# Editing a nanobody against an Actinomycetes thioesterase family protein

The target was a thioesterase family protein from Actinomycetes.

Target sequence: MGRWRLGLFTAEHHLAYYSELREGDSFSVHARVLDRSDKAVHMMTFLLDRERDRLSNTLEILLVHVDLEQRRATPLPRDIATALDGFLAMSAALGWDAPTCGAMRIRR

Starting nanobody, numbered sequentially along the chain: QVQLQESGGGLVQAGGSLRLSCAASGIIYNIDNAAWYRQTPGKQRERIAIIYFGGLPEYVDSVKGRFTISRDDAKNTMYLQMNSLIPEDTAVYYCNLLEYRRRDDERFWGRGTQVTVSS

Folding the sequences together gives this model.
């Protein structure tokens, strides 16, 4: 009997490209947690081109926590859910709206 | 053609607040980032705040926690809320934006607005 595994599966994603990054360019990645449920996370990442001071892309993503053996969504571990709630609070305090596509949300 | 108009500068006592505005005309879909710079006589312009497309802001250490940059894309306007002002904040403040053009990105500058903080 193998041990059960848990995973985060991408349910949906929306990638928007605004400018090209080139080989060897400096970049940084920033992330916001937008929402979560018992089993899912909605977030956005921002890729910044540090050579040209511009946003290269955004990735809006829905992740679902999954029991890999049963192939079912399963509740997030408590420590992870607590950390996500912290990130949600940080995101809410930023005072600016993430540029979401408008078609992606956690189904409840 | 992008045109930038600053407003909201002036004289304020130390500890006070000002809100600077920068209205951009004719640009909606090509603006990558927008920023506030300041300059005192004899020194180079210093970028103090930038806001990227999507609303992500960054600040230099000397203004973190006191200044807040924001943008209102519906009004094509960028703001700088300046709180807890100190005499060292006295400068001409310039708004700036970067228009995205793959190879030939172009920066536009406002004419500047004076901020004077008296002790």

Every structure and binding outcome described here was predicted computationally rather than measured.

## 1. N33D and G54N

With N33D in CDR1 and G54N in CDR2, the modelled interface deteriorated, so the starting nanobody remained the baseline. N33 had hydrogen-bonded to the backbone of target D53, while G54 had lightly brushed a patch including target F46, W96 and P99. The mutant could not be placed reliably, leaving it unclear whether the new charge or the added bulk was responsible.

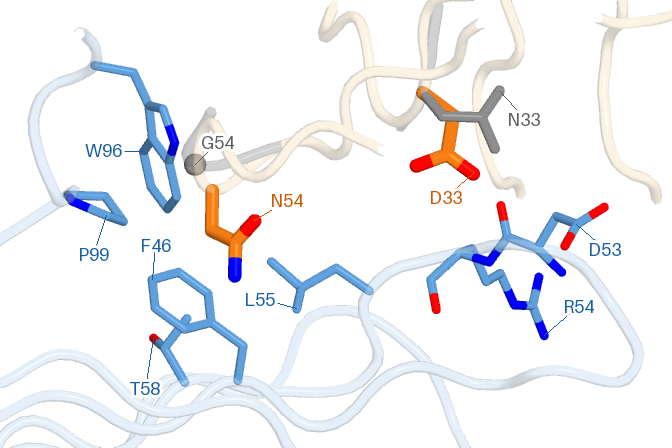
N33D and G54N laid onto the earlier pose near target D53, W96 and P99, with old side chains gray, new ones orange and target residues blue. Dashes in these pictures mark polar contacts in a single prediction; some don't hold up in repeat predictions, and the text doesn't count them.

## 2. Y52F and F53K

The CDR2 edits Y52F and F53K improved the modelled interface, and both entered the baseline. Removing the hydroxyl at 52 cost a hydrogen bond to target R50, but the ring still lay against target L48, D53 and R54, suggesting that packing mattered more. K53 kept its predecessor's contact with target Y18, plausibly because lysine's hydrocarbon stem can also rest on a ring. Neither edit was tested alone.

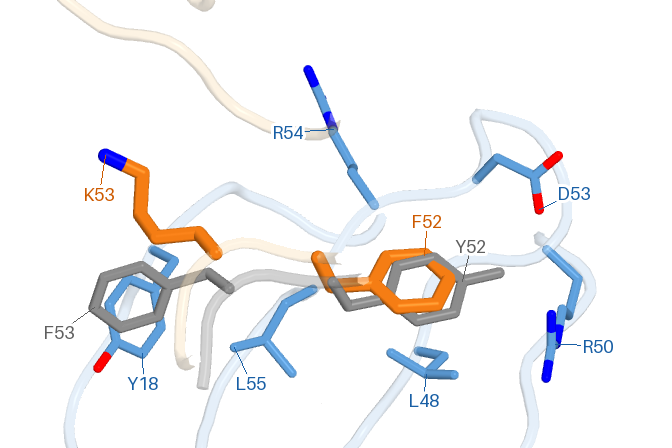
Y52F and F53K with target Y18, L48, R50, D53 and R54.

## 3. K53R and Y100L

Combining K53R with the CDR3 edit Y100L left the modelled interface essentially unchanged, and neither was kept. Arginine reached target L55 as well as Y18, whereas leucine only grazed target R54, where tyrosine had packed. A gain may have offset a loss, or both edits may have mattered little.

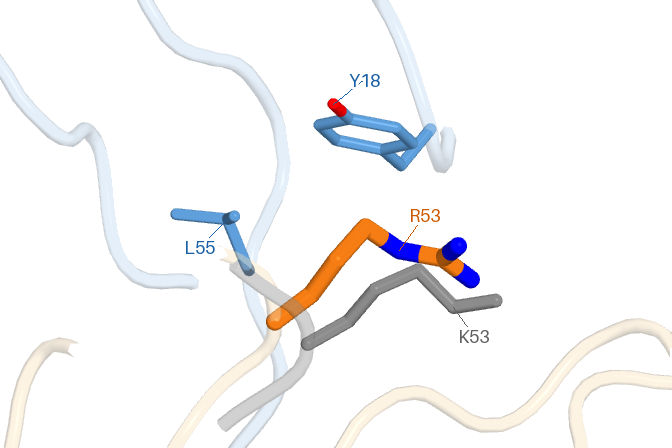
K53R beside target Y18 and L55.

## 4. P57K and Y100F

P57K in CDR2 and Y100F made the modelled interface deteriorate, and the baseline stood. Position 57 still met target W96 and position 100 still met target R54, so the contacts do not explain the result. Proline's rigidity or tyrosine's hydroxyl may have been useful.

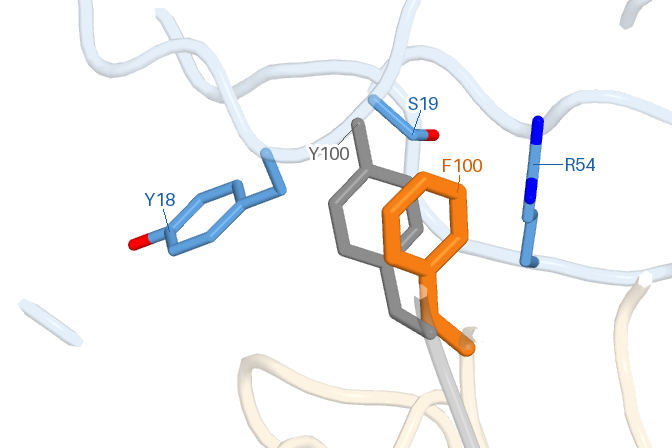
Y100F near target Y18, S19 and R54.

## 5. N33K and D105E

After N33K and the CDR3 edit D105E, the modelled interface deteriorated sharply, and both were discarded. In the baseline, N33 bonded to the backbone of target D53, and D105 formed a salt bridge with target R54. The mutant had no dependable placement. A lysine near target R52 and R54 might be repelled, and the longer glutamate might fit the bridge poorly, but both ideas are conjecture.

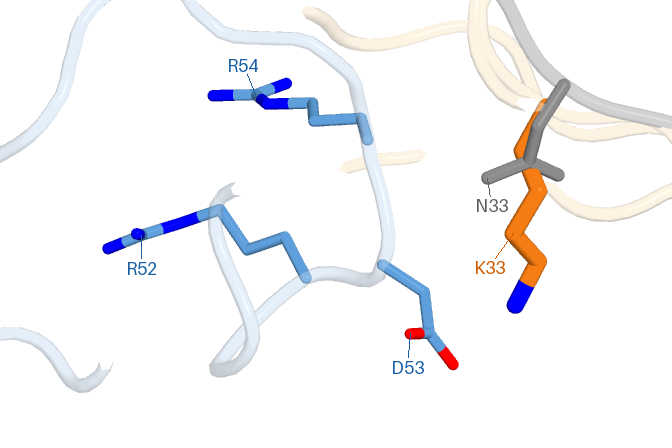
N33K laid onto the earlier pose beside target R52, D53 and R54.

## 6. L56M and L98A

The mutant carrying L56M in CDR2 and L98A in CDR3 improved the modelled interface and became the baseline. L56 had rested against target F46 and W96, and methionine kept both while adding target H30. Its flexible, unbranched chain probably suited these aromatic neighbours. Position 98 had no consistent target contact before or after, though an indirect contribution through CDR3 shape remained possible.

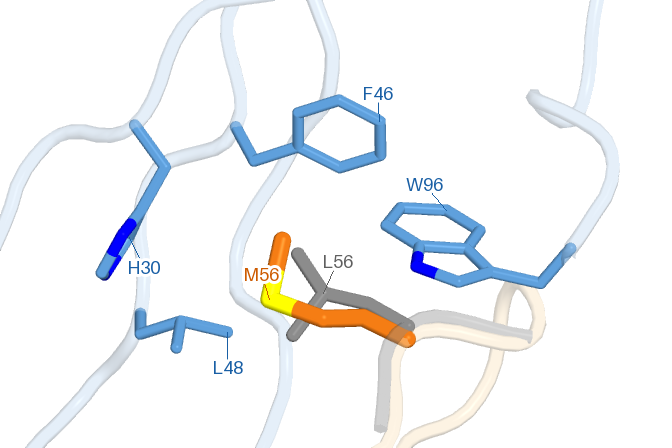
L56M among target H30, F46, L48 and W96.

## 7. G55D and Y100S

With G55D in CDR2 and Y100S, the modelled interface deteriorated, and neither edit was retained. Serine replaced tyrosine's packing against target S19 and R54 with a hydrogen bond to R54, while position 55 still only skimmed target W96. Binder D32 gained a salt bridge to target R54 and binder M56 reached target L48, but these apparently could not offset the missing ring or the loss of a flexible glycine.

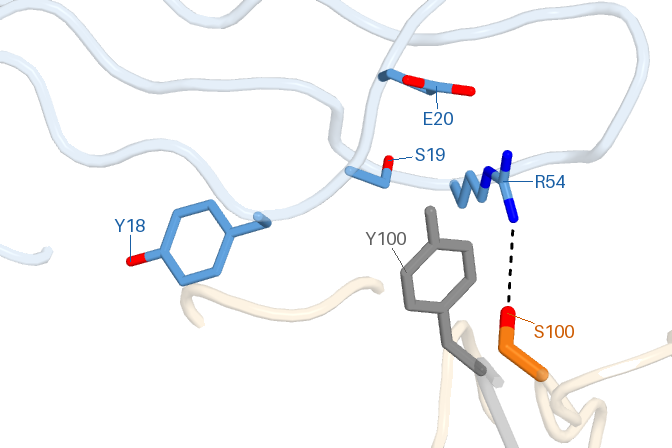
Y100S with target Y18, S19, E20 and R54.

## 8. M56W and D105W

Introducing two tryptophans, M56W and D105W, caused the modelled interface to deteriorate, so the baseline was kept. The nanobody shifted, and W56 left target W96 for A31, R32 and L94 while retaining H30 and F46. W105 gave up the salt bridge to target R54 and leaned on target R52 and D53. The larger rings may have been too bulky for the original arrangement.

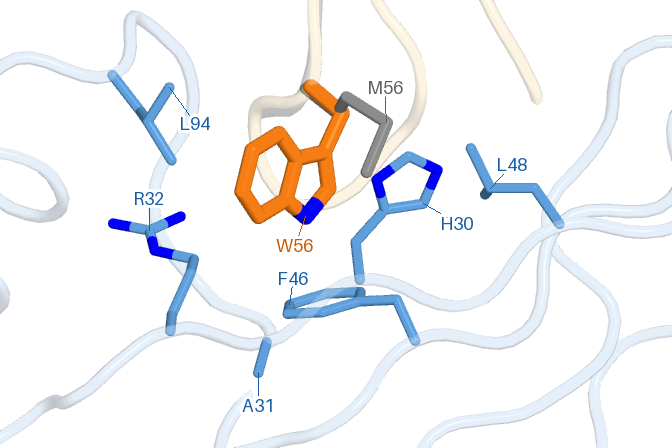
M56W near target H30, R32, F46 and L94, with the old binder laid onto the new pose.

## 9. E58D and Y100F

E58D in CDR2, paired with Y100F, led the modelled interface to deteriorate, and both were dropped. The shorter acid preserved the salt bridge to target R50. F100, however, contacted target Y18 instead of S19 and R54, and target R54 switched its salt bridge from binder D105 to binder D32. That rearrangement may have been the cost, although E58D could have contributed.

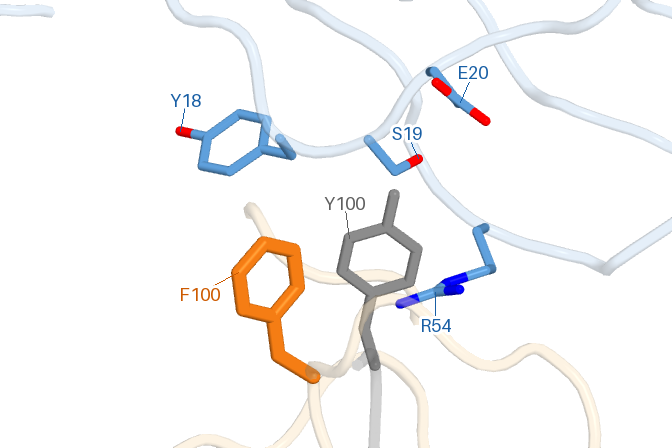
Y100F alongside target Y18, S19, E20 and R54.

## 10. D32E and F52N

Under the CDR1 edit D32E and F52N, the modelled interface deteriorated severely, leaving the baseline in place. E32 lay against target R54 much as aspartate had. N52 lost the ring's contacts with target L48, D53 and R54 and met only L55. A small polar amide probably could not replace that broad packing surface.

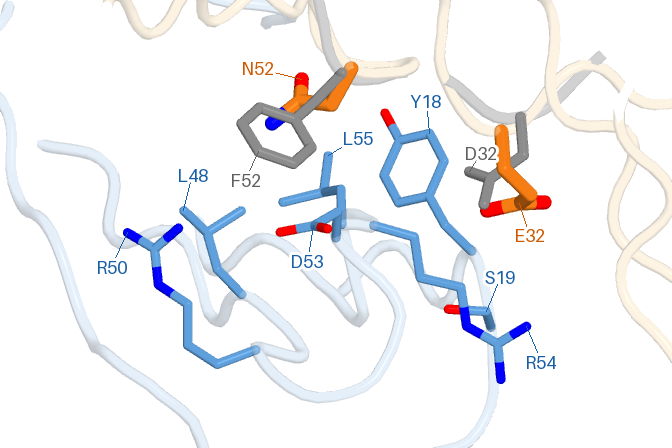
F52N and D32E with target L48, D53, R54 and L55.

## 11. E58D and Y100D

When E58D was combined with Y100D, the modelled interface deteriorated, and the mutant was set aside. D58 again held the bridge to target R50, but D100 hardly reached target R54 and lost target S19. Binder D32 formed a bridge to R54 without rescuing the result. At 100, a complementary charge seemed a poor substitute for tyrosine's reach, though E58D again complicated the reading.

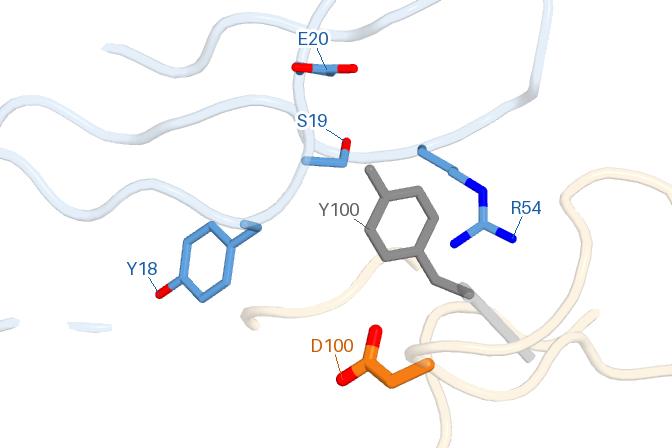
Y100D near target Y18, S19, E20 and R54.

## 12. F52E and D105Y

F52E with D105Y produced a large deterioration in the modelled interface, and neither went forward. No trustworthy binding arrangement emerged. The edits removed both the ring lying against target L48, D53 and R54 and the acid bridging to R54. Glutamate would plausibly be unwelcome between a hydrophobic leucine and an acidic aspartate.

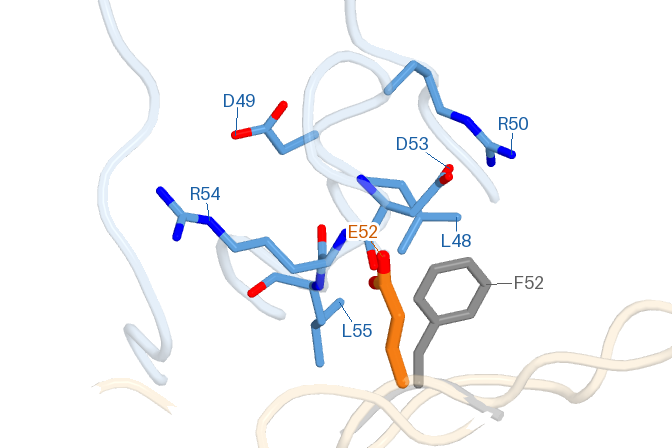
F52E laid onto the earlier pose near target L48, R50, D53 and R54.

## 13. D32S and E58L

With D32S and E58L, the modelled interface held about level, and the baseline did not change. S32 only brushed target D53 and R54, and L58 lost the salt bridge to target R50, which now lay near the like-charged binder R47. Meanwhile, binder I50 met target D53 and binder R101 made a backbone hydrogen bond to target R54. These gains may have compensated, and neither acid appeared indispensable.

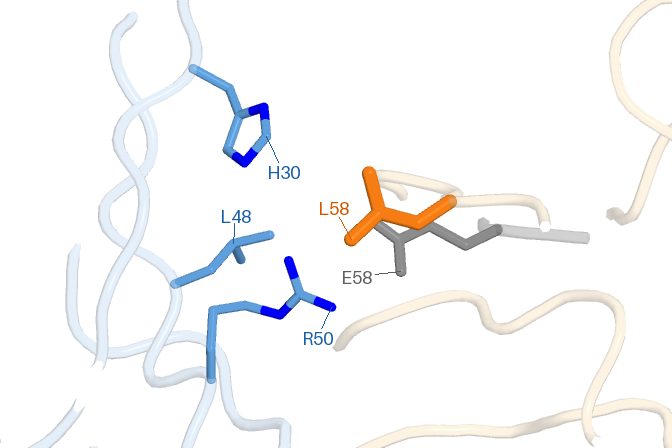
E58L beside target H30, L48 and R50.

## 14. F52L and G54S

F52L and G54S made the modelled interface deteriorate greatly and were not kept. Leucine held on to target L48 but lost D53 and R54, while serine settled against target L55 and P99. The lost packing was the likelier cause, suggesting that position 52 needed an aromatic ring's breadth as well as hydrophobicity.

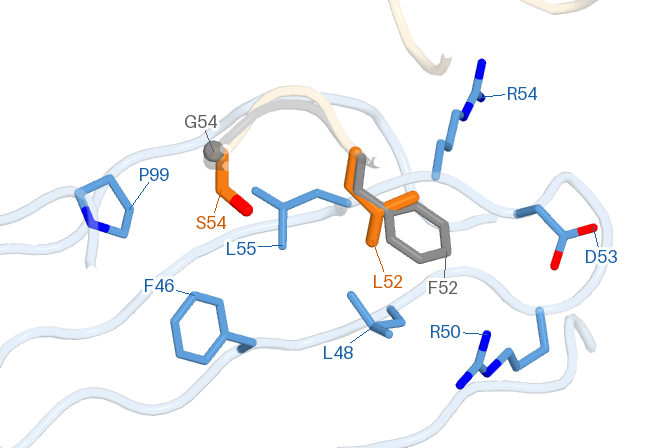
F52L and G54S with target L48, D53, R54, L55 and P99.

## 15. M56L and P57W

Following M56L and P57W, the modelled interface deteriorated, and the baseline stayed. The nanobody moved, with L56 retaining only target H30 and W57 contacting target L94 instead of W96. Binder I31, I51 and K53 took over target W96, while binder F52 and Y100 lost their packing against target R54. Replacing a compact, rigid proline with tryptophan may have driven the shift.

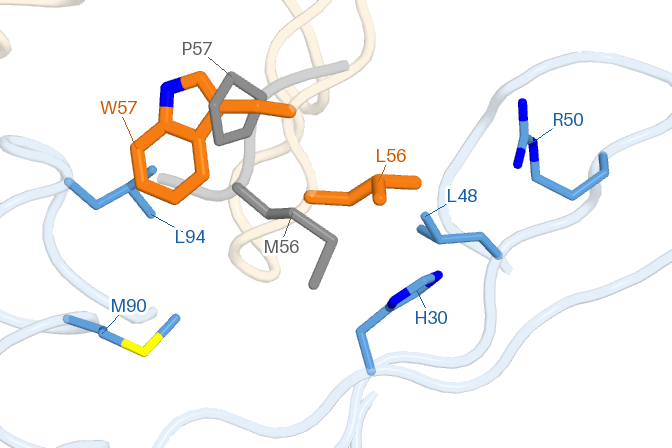
M56L and P57W near target H30, M90 and L94, with the old binder laid onto the new pose.

## 16. G54L and M56L

Pairing G54L with M56L made no appreciable difference to the modelled interface, so neither was adopted. Where glycine had made only glancing contact, L54 rested against target Y18, L55 and P99. L56 kept target F46 and W96 but lost H30. There was apparently room for a side chain at 54, with any benefit perhaps cancelled by giving up methionine.

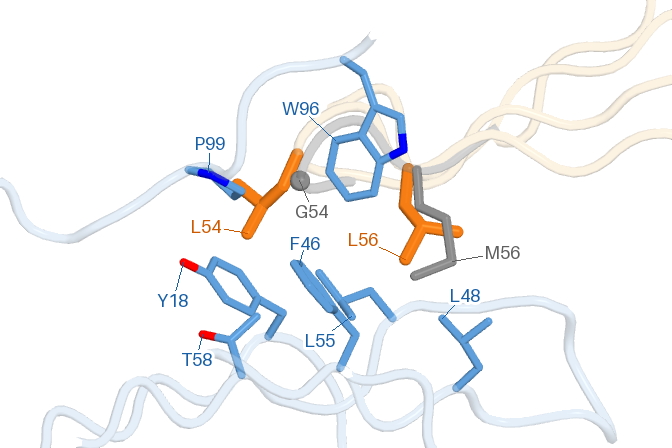
G54L and M56L among target Y18, F46, L55, W96 and P99.

## 17. K53R and G54Q

Together, K53R and G54Q improved the modelled interface and were carried into the baseline. R53 added target L55 to the existing Y18 contact, and Q54 lay against target Y18, L55 and P99. Binder M56 also reached target L48, and binder R101 gained a backbone hydrogen bond to target R54. The two side chains probably covered this largely nonpolar patch with their stems, though their separate contributions were not resolved.

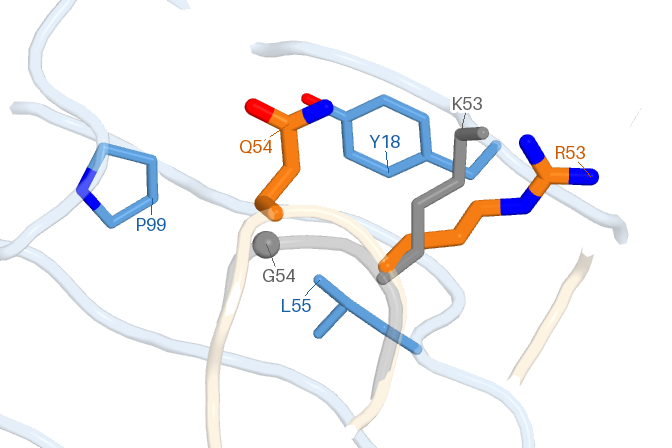
K53R and G54Q with target Y18, L55 and P99.

## The resulting design and what the target wants

The best design was mutant 17, carrying Y52F, F53R, G54Q, L56M and L98A. Its modelled interface was confidently predicted and had improved greatly over the start.

Final sequence: QVQLQESGGGLVQAGGSLRLSCAASGIIYNIDNAAWYRQTPGKQRERIAIIFRQGMPEYVDSVKGRFTISRDDAKNTMYLQMNSLIPEDTAVYYCNLAEYRRRDDERFWGRGTQVTVSS

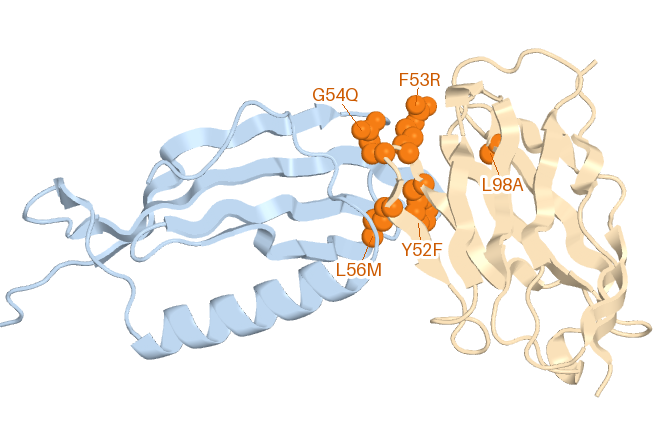
The whole final complex, with the target pale blue, the binder pale orange and side chains that differ from the start as orange spheres.

The predictions favored an interface centred on CDR2, although paired edits make each individual preference an inference. The clearest was phenylalanine at binder 52, against target L48, D53 and R54. Long side chains such as arginine at 53 and glutamine at 54 suited the target's Y18, L55 and P99 patch. Flexible methionine at 56 suited target H30, F46, L48 and W96, with proline at 57 also against W96.

Around that core, the predictions favored keeping binder N33 and R47 for their hydrogen bond and salt bridge to target D53, though R47 was never varied. Target R54 was best served by binder Y100 for packing and D105 for a salt bridge, whereas binder D32 and E58 seemed more negotiable. The models argued against nonaromatic residues at 52, charges at 33, tryptophan at 56 or 57, and small polar residues at 100.